The target is a type II toxin-antitoxin system HicB family antitoxin from Megasphaera.

Target sequence: MKVSYPAIFYEEKIGNYTVFFPDFQQVTCGDDLADAEFMAKDCLSLLITIEKEDRHKIPKPTPIEDLDMHCIDSEDWEYVRAFVKMIEIDI

Starting antibody Fv (heavy chain H: and light chain L:, each numbered sequentially; target residues take no prefix): VH: EVQLLESGGGLVQPGGSLRLSCAASGFSFSYYGLSWVRQAPGKGLEWVSSISGYEDRTYYADSVKGRFTISRDNSKNTLYLQMNSLRAEDTAVYYCARFYHSFLLGSSGSDVWGQGTTVTVSS VL: QAVLTQPASLSASPGASASLTCTLRSGINVGSYIIYWYQQKPGSPPQYLLRYDSDFLKQQGSGVPSRFSGSKDASANAGILLISGLQSEDEADYYCMIWYNNQYVFGGGTKLTVL

This is the structural model for those sequences.
């Protein structure tokens, strides 16, 4: 079964990434885009596994058009750019 | 309850080999990332190697690349560290750990560490 | 230069506060990293305390008292572990950790003495 959730990718100054899953309120990271994409899949797989173990309802994916790209901005955090990717995994 | 138990440590000569095991219980083993962290006598923590839950991607500290191999056997709920070409500086307590690579809101968001197994590399 | 630098030791009185720093080397910015904190008492494995990315993206370890908190000091390029209301059982070694360059990287650790 395939699941897909949006993740917000924030490119940092040295080319590394912070990746945020709005539906789970969780972050991961990566050293470059390819690493960040893998880390996002690994993170999503774990997030779903933990929700099932805790017997929680798995949140529905938020549509891309409803995302707030600035939801985790802070005063001391300056990223180069932000964009959304749908992260898809088999479970 | 979630548990990790290391075994396979011992005394070995430089250039020798040793395989560590970490028996896991109490969680969905195949879905979690797992790690080895070592601590030399009187020294700080040093990360050694990790394997991801998703697609078993492996990562190594520069000090062990090419000499150590991390693996897991999901049918036995066991993590392994194959250590080859051992050196005196590999002498340490080796911990098996389930790091939380991502954190969740909720009750299961904690790291799990084993009690450690001792490797001594000495002539 | 080490990726993470921690002072080797720190002392503080019972009931006071201790501020433990974890400084990232020049060229990498603390604002871009999740800072993980661990406590280790003699003869025991490390225990996870908390992680801090921002006030909105932080997590306290299970059973860790609220007097332990994380923050970042951008001007010092450092993660901060604040321990308020120090108790004798807080005497321990404290480590920070980040994911950097496809590796987990620990700081050198700080021995906190409560006296």
């Amino acid at each position: 079964m395939k699941v897909s959730y949006p993740a917000i990718f924030y490119e940092e100054k040295i080319g590394n990434y912070t990746v945020f899953f709005p539906d789970f309120q969780q972050v991961t990271c990566g050293d470059d885009l390819a690493d960040a994409e893998f880390m996002a899949k690994d993170c999503l797989s774990l997030l779903i596994t933990i929700e099932k173990e805790d017997r929680h309802k798995i949140p529905k994916p938020t549509p891309i058009e409803d995302l707030d790209m600035h939801c985790i901005d802070s005063e001391d955090w300056e990223y180069v750019r932000a964009f959304v990717k749908m992260i898809e995994i088999d479970i | 309850e979630v548990q990790l138990l290391e075994s396979g440590g011992g005394l070995v000569q430089p250039g020798g080999s040793l395989r560590l095991s970490c028996a896991a219980s109490g969680f969905s083993f195949s879905y979690y990332g797992l790690s080895w962290v070592r601590q030399a006598p009187g020294k700080g923590l040093e990360w050694v190697s990790s394997i991801s839950g998703y697609e078993d991607r492996t990562y190594y500290a520069d000090s062990v690349k090419g000499r150590f191999t991390i693996s897991r056997d999901n049918s036995k709920n066991t993590l392994y560290l194959q250590m080859n070409s051992l050196r005196a500086e590999d002498t340490a307590v080796y911990y098996c750990a389930r790091f939380y690579h991502s954190f969740l809101l909720g009750s299961s968001g904690s790291d799990v560490w084993g009690q450690g197994t001792t490797v001594t590399v000495s002539s | 230069q080490a990726v993470l630098t921690q002072p080797a030791s720190l002392s503080a009185s019972p009931g006071a506060s201790a501020s433990l720093t974890c400084t990232l080397r020049s060229g990498i910015n603390v604002g871009s990293y999740i800072i993980y904190w661990y406590q280790q008492k003699p003869g025991s494995p490390p225990q996870y305390l908390l992680r801090y990315d921002s006030d909105f993206l932080k997590q306290q370890g299970s059973g860790v008292p609220s007097r332990f908190s994380g923050s970042k000091d951008a001007s010092a390029n450092a993660g901060i572990l604040l321990i308020s209301g120090l108790q004798s059982e807080d005497e321990a070694d404290y480590y920070c950790m980040i994911w950097y360059n496809n590796q987990y990287v620990f700081g050198g650790g700080t021995k906190l003495t409560v006296l």

All structures and changes in binding described here are computed predictions, and none has been checked by experiment.

## Variant 1: H:E55M/L:I28Q

The double replacement H:E55M/L:I28Q is strongly disfavored by the calculation relative to the starting design, which remains the parent. H:Glu55 in CDR-H2 only grazes target Phe38, and L:Ile28 in CDR-L1 has no consistent contact with the target. The variant cannot be placed reliably, so contacts do not explain the loss, and neither replacement can be blamed alone.

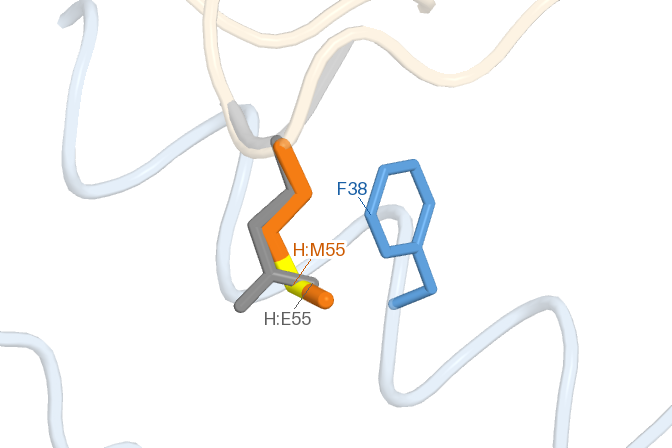
H:E55M near target Phe38, with the variant overlaid on the parent's pose, the old side chain in gray, the new one in orange and the target in blue. In every panel, a dashed line is a polar contact in that particular model; only those that persist from model to model count as bonds in the text.

## Variant 2: H:Y54H

H:Y54H is predicted to impair binding severely and is dropped. In the parent, this CDR-H2 tyrosine lies against Phe38, Lys41, Asp42 and Ser45 on a target helix, reaches Ile89, and makes a backbone hydrogen bond to Asp42. No dependable pose emerges with histidine. Its smaller, more polar ring may cover this broad patch poorly.

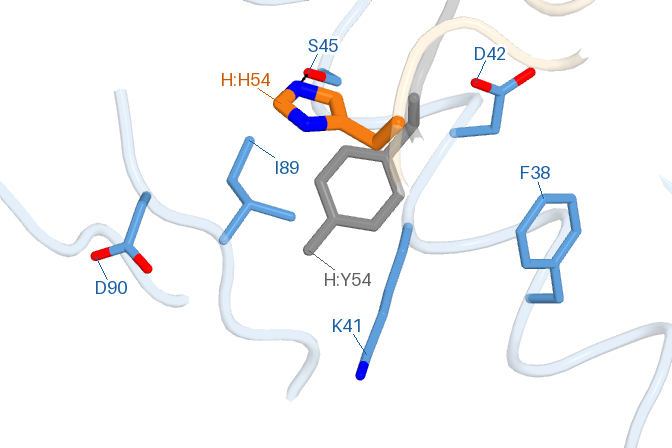
H:Y54H with target Phe38, Lys41, Asp42, Ser45, Ile89 and Asp90.

## Variant 3: H:Y100V

With H:Y100V, predicted binding is improved, and the variant becomes the parent. The CDR-H3 tyrosine rests against target Ile50, whereas valine just brushes Leu46. H:Ser108 picks up contact with Ile50, while H:Ser102 leaves Cys43. Target Glu53 also loses its hydrogen bond with H:Tyr32 and its backbone hydrogen bond with H:Ser28.

These contacts offer no clear reason for the gain. A compact side chain may let the loop settle more easily against the helix in this background.

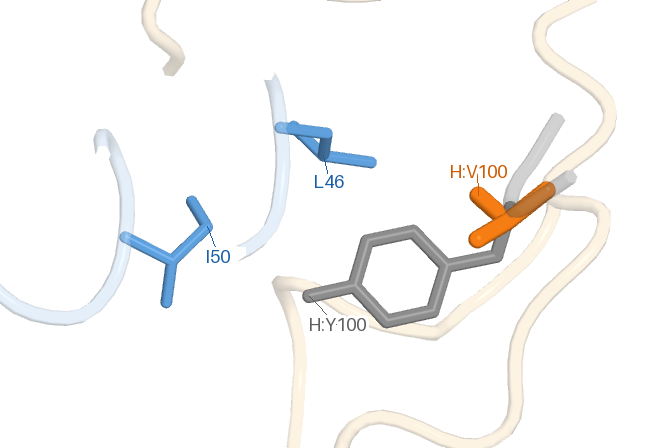
H:Y100V beside target Leu46 and Ile50.

## Variant 4: H:E55Y

H:E55Y scores far below the new parent and is not kept. The glutamate has only marginal contact with target Phe38, yet the tyrosine variant has no reliable binding pose. Here the loss belongs to position 55 alone. The glutamate may support the shape or charge balance of CDR-H2, or a bulky, less polar side chain may be hard to accommodate.

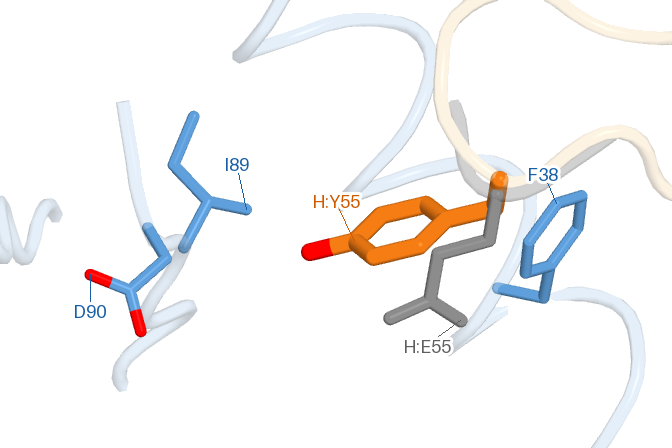
H:E55Y overlaid on the parent's pose, near target Phe38, Ile89 and Asp90.

## Variant 5: H:G106T

Predicted binding is essentially unchanged by H:G106T, so the parent keeps its glycine. H:Gly106 in CDR-H3 has no persistent target contact, and threonine only skims Asp54. The loop appears to have room for a small side chain here, with little to gain from it.

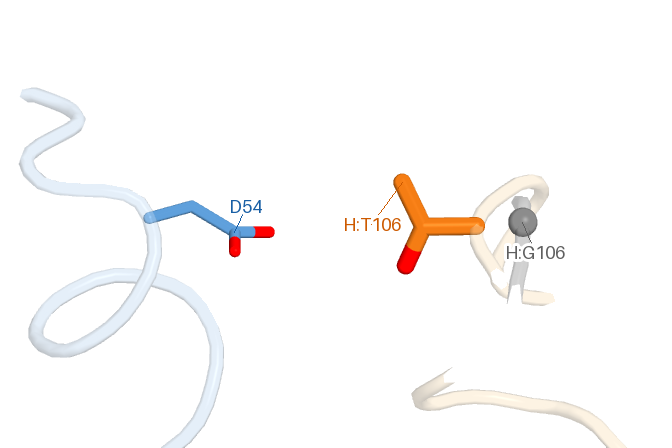
H:G106T next to target Asp54.

## Variant 6: L:N101Y

The predicted effect of L:N101Y is neutral, and it is not carried forward. Both residues make a backbone hydrogen bond from CDR-L3 to target Asp31, and tyrosine also lays its ring against that loop residue. An interaction that relies on the main chain would explain why such different side chains perform alike.

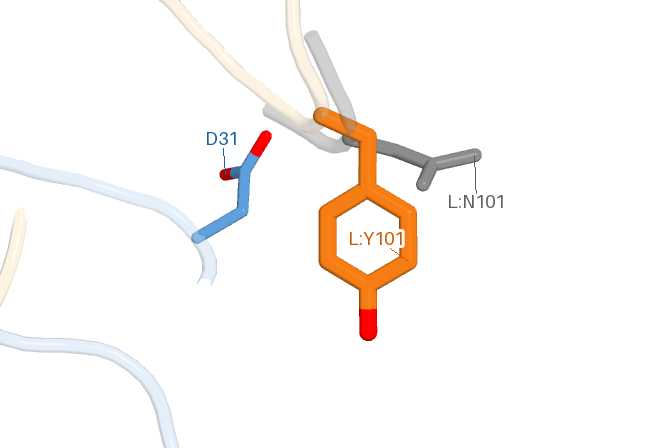
L:N101Y beside target Asp31.

## Variant 7: H:F103A/L:D53F

The calculation strongly favors H:F103A/L:D53F, which becomes the parent. In CDR-H3, alanine keeps the backbone hydrogen bond to target Gln26 but gives up the contact that H:Phe103 makes with Val27. In CDR-L2, L:Asp53 hardly reaches Val27, whereas phenylalanine sits against both Val27 and Thr18.

In effect, the aromatic ring covering Val27 now comes from the light chain. Exchanging a carboxylate for a nonpolar ring plausibly suits this strand surface, and alanine may make room for it, but neither replacement is tested alone. Elsewhere, H:Ser28 and H:Tyr32 recover their lost hydrogen bonds to Glu53, and H:Tyr32 rests against it again. The contacts of H:Tyr54 with Ser45 and of H:Ser108 with Ile50 disappear.

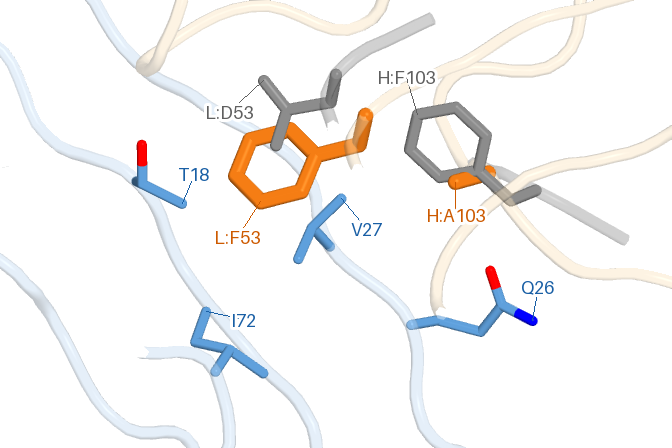
H:F103A/L:D53F with target Thr18, Gln26, Val27 and Ile72.

## Variant 8: L:G31A

L:G31A scores about level with the parent and is not adopted. The CDR-L1 glycine lies at the fringe of target Asp76 and Trp77. Alanine makes firmer contact with Trp77, and neighboring L:Ser32 gains contact with Glu12. The extra surface covered is apparently too small to matter.

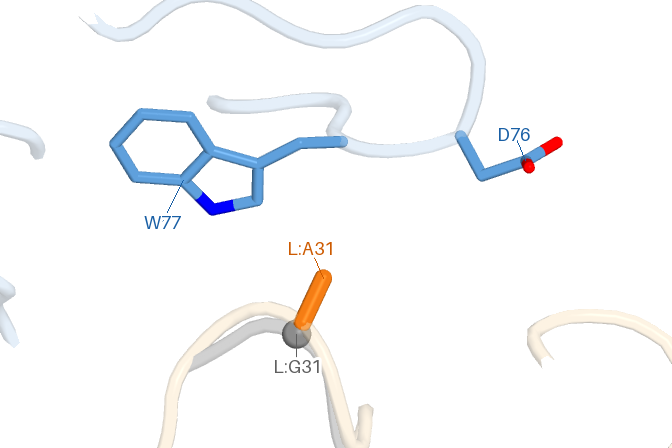
L:G31A near target Asp76 and Trp77.

## Variant 9: L:Y33F

L:Y33F leaves predicted binding about the same, and the parent stands. This CDR-L1 tyrosine hydrogen-bonds to target Asn16 in the starting design but only grazes it in the current parent. Phenylalanine has no lasting target contact, which suggests that the hydroxyl contributes little in this background.

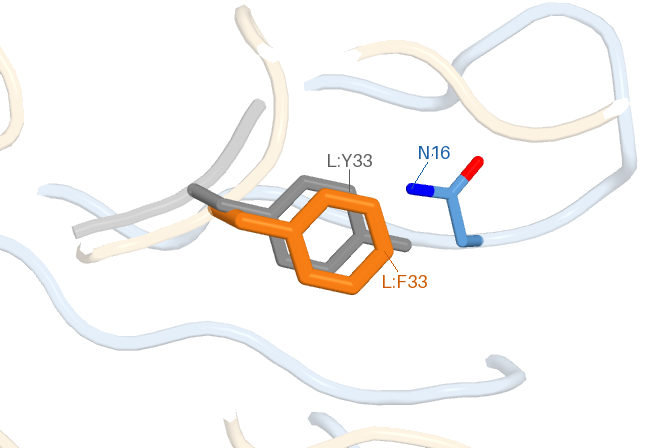
L:Y33F near target Asn16.

## Variant 10: H:Y32F/H:Y54L

For H:Y32F/H:Y54L, the predicted effect is strongly negative, so both tyrosines stay. Phenylalanine at position 32 in CDR-H1 still meets target Leu46 and Ile50 but loses all contact with Glu53, including the hydrogen bond. Leucine at position 54 keeps Phe38, Lys41 and Asp42, along with the backbone hydrogen bond, but no longer reaches Ile89.

Closer contact between H:Glu55 and Phe38 does not compensate. The missing hydroxyl at 32, the shorter reach at 54, or both could account for the loss.

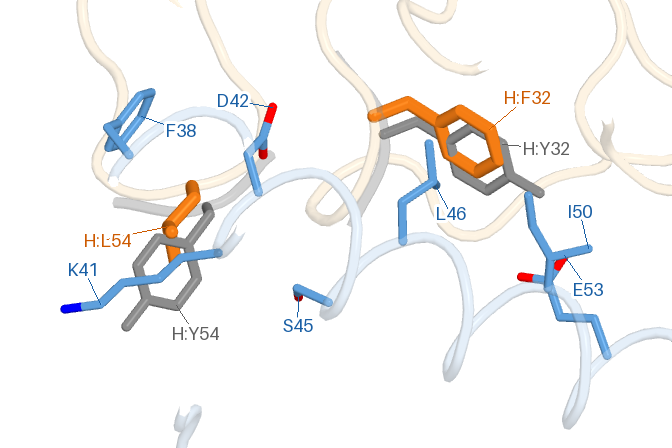
H:Y32F/H:Y54L with target Phe38, Lys41, Asp42, Ser45, Leu46, Ile50 and Glu53.

## Variant 11: H:S28R

H:S28R reduces predicted binding and is set aside. The CDR-H1 serine holds target Glu53 through both backbone and side-chain hydrogen bonds. Arginine retains the backbone bond and lies along Thr49 and Glu53, but forms no salt bridge despite its complementary charge. A short, well-placed hydroxyl seems to serve this glutamate better than a long, flexible cation.

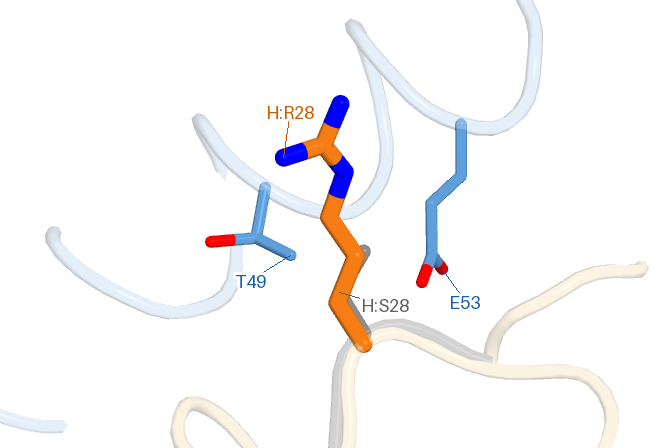
H:S28R beside target Thr49 and Glu53.

## Variant 12: H:Y54N/H:R57W

Together, H:Y54N/H:R57W score far below the parent, and neither is kept. Both original CDR-H2 residues lean on target Phe38, with the tyrosine also spanning Lys41, Asp42 and Ile89. The variant's placement is too uncertain to assign new contacts. Asparagine would offer much less nonpolar surface, but its effect cannot be separated from that of tryptophan.

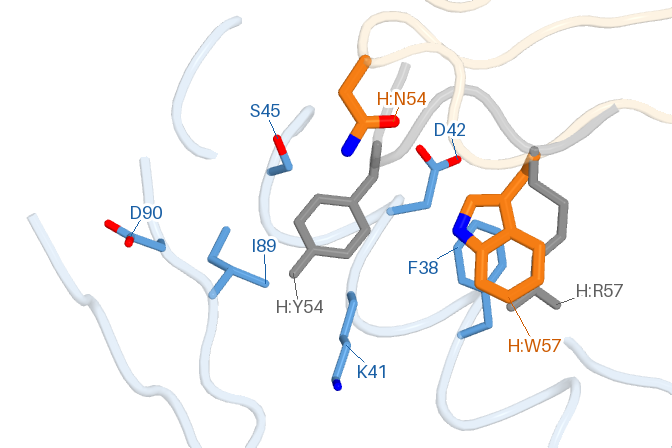
H:Y54N/H:R57W overlaid on the parent's pose, with target Phe38, Lys41, Asp42, Ser45, Ile89 and Asp90.

## Variant 13: H:R57W

On its own, H:R57W is predicted to impair binding greatly, and arginine is retained. Tryptophan contacts target Phe38 as arginine does, while H:Tyr54 regains Ser45 and H:Tyr32 loses its close packing with Glu53. These small shifts do not explain so large a loss. Arginine's flexibility, or its charge near an acidic target, may matter. This replacement could be enough to account for variant 12, which therefore says little about asparagine at 54.

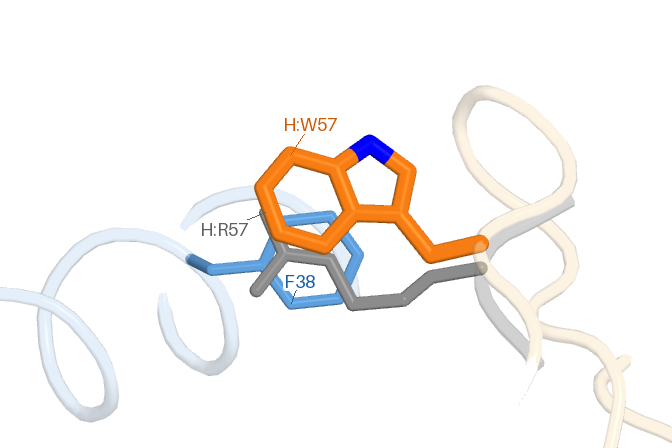
H:R57W next to target Phe38.

## Variant 14: H:S28K/H:Y54F

Predicted binding is sharply reduced by H:S28K/H:Y54F, and the parent is kept. No trustworthy pose is available for the variant. Lysine removes the serine hydroxyl that bonds to target Glu53, as arginine does in variant 11. Phenylalanine preserves the ring that covers the Phe38 patch in the parent but lacks its hydroxyl. Because the replacements come together, the need for that tyrosine hydroxyl remains unresolved.

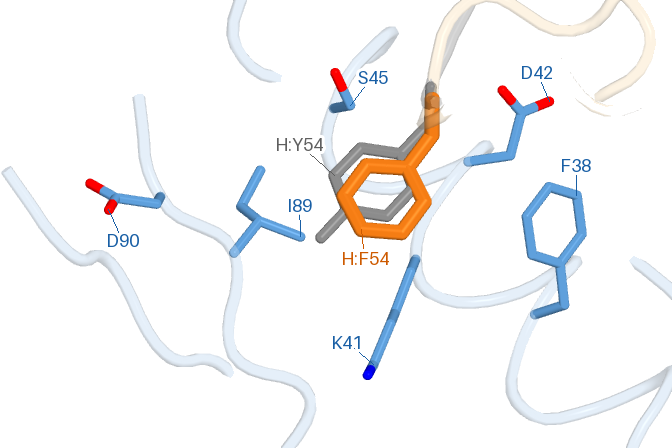
H:Y54F with target Phe38, Lys41, Asp42, Ser45, Ile89 and Asp90.

## Variant 15: H:V100Y/H:S108T

H:V100Y/H:S108T is neither favored nor disfavored by the calculation and is not taken forward. The restored tyrosine contacts target Leu46, as valine does, and adds Ile50. Threonine preserves the serine's hydrogen bond to Asp54, and H:Ala103 gains a main-chain hydrogen bond with Val27. The advantage of valine in variant 3 thus seems to depend on context: either threonine or the replacements from variant 7 may offset it.

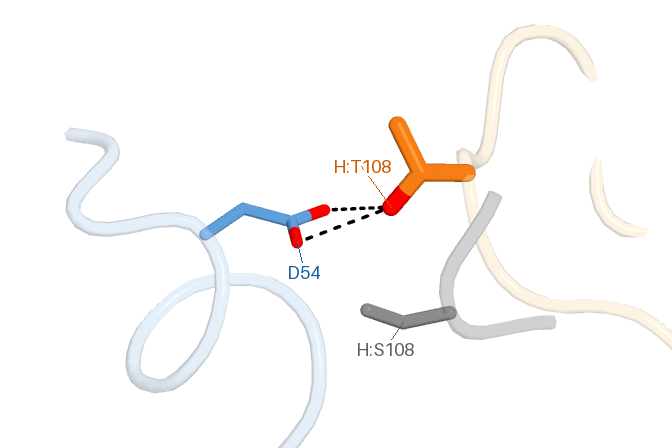
H:S108T near target Asp54, with the parent overlaid on the variant's pose.

## What the predictions favor

The best design overall is variant 7, which carries H:Y100V/H:F103A/L:D53F. It scores far above the starting design, and its interface is modelled with moderate confidence.

Final sequence: VH: EVQLLESGGGLVQPGGSLRLSCAASGFSFSYYGLSWVRQAPGKGLEWVSSISGYEDRTYYADSVKGRFTISRDNSKNTLYLQMNSLRAEDTAVYYCARFVHSALLGSSGSDVWGQGTTVTVSS VL: QAVLTQPASLSASPGASASLTCTLRSGINVGSYIIYWYQQKPGSPPQYLLRYFSDFLKQQGSGVPSRFSGSKDASANAGILLISGLQSEDEADYYCMIWYNNQYVFGGGTKLTVL

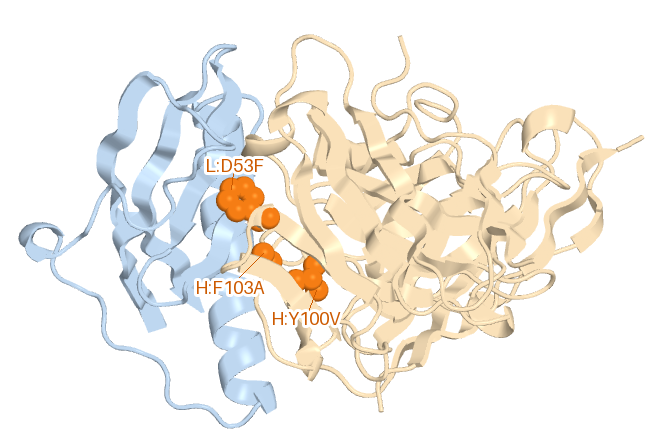
The final complex, with the target in pale blue, the binder in pale orange and side chains that differ from the start as orange spheres.

Along the target helix from Phe38 to Asp54, the predictions favor keeping CDR-H1 and CDR-H2 as they are. That means tyrosine at H:54 to span Phe38 and Ile89, arginine at H:57, and glutamate at H:55 despite its slight contact. Glu53 appears best served by the hydroxyls of H:Ser28 and H:Tyr32, although the latter is only replaced in a pair. In CDR-H3, a nonpolar side chain at H:100 meets Leu46, with valine preferred in the starting background. H:Leu105 covers Leu47 and Ile50 in the model, and a small hydroxyl residue at H:108 bonds to Asp54.

On the target's strands, the favored combination is an aromatic ring at L:53, over Thr18 and Val27, with a small residue at H:103 that keeps the backbone bond to Gln26. The replacements tried at H:106, L:31, L:33 and L:101 are tolerated without predicted gain.

The predictions argue against long cations at H:28, tryptophan at H:57 and bulky uncharged residues at H:55. They also discourage replacing H:Tyr54: every variant that does so scores far below its parent, though only histidine is tested alone.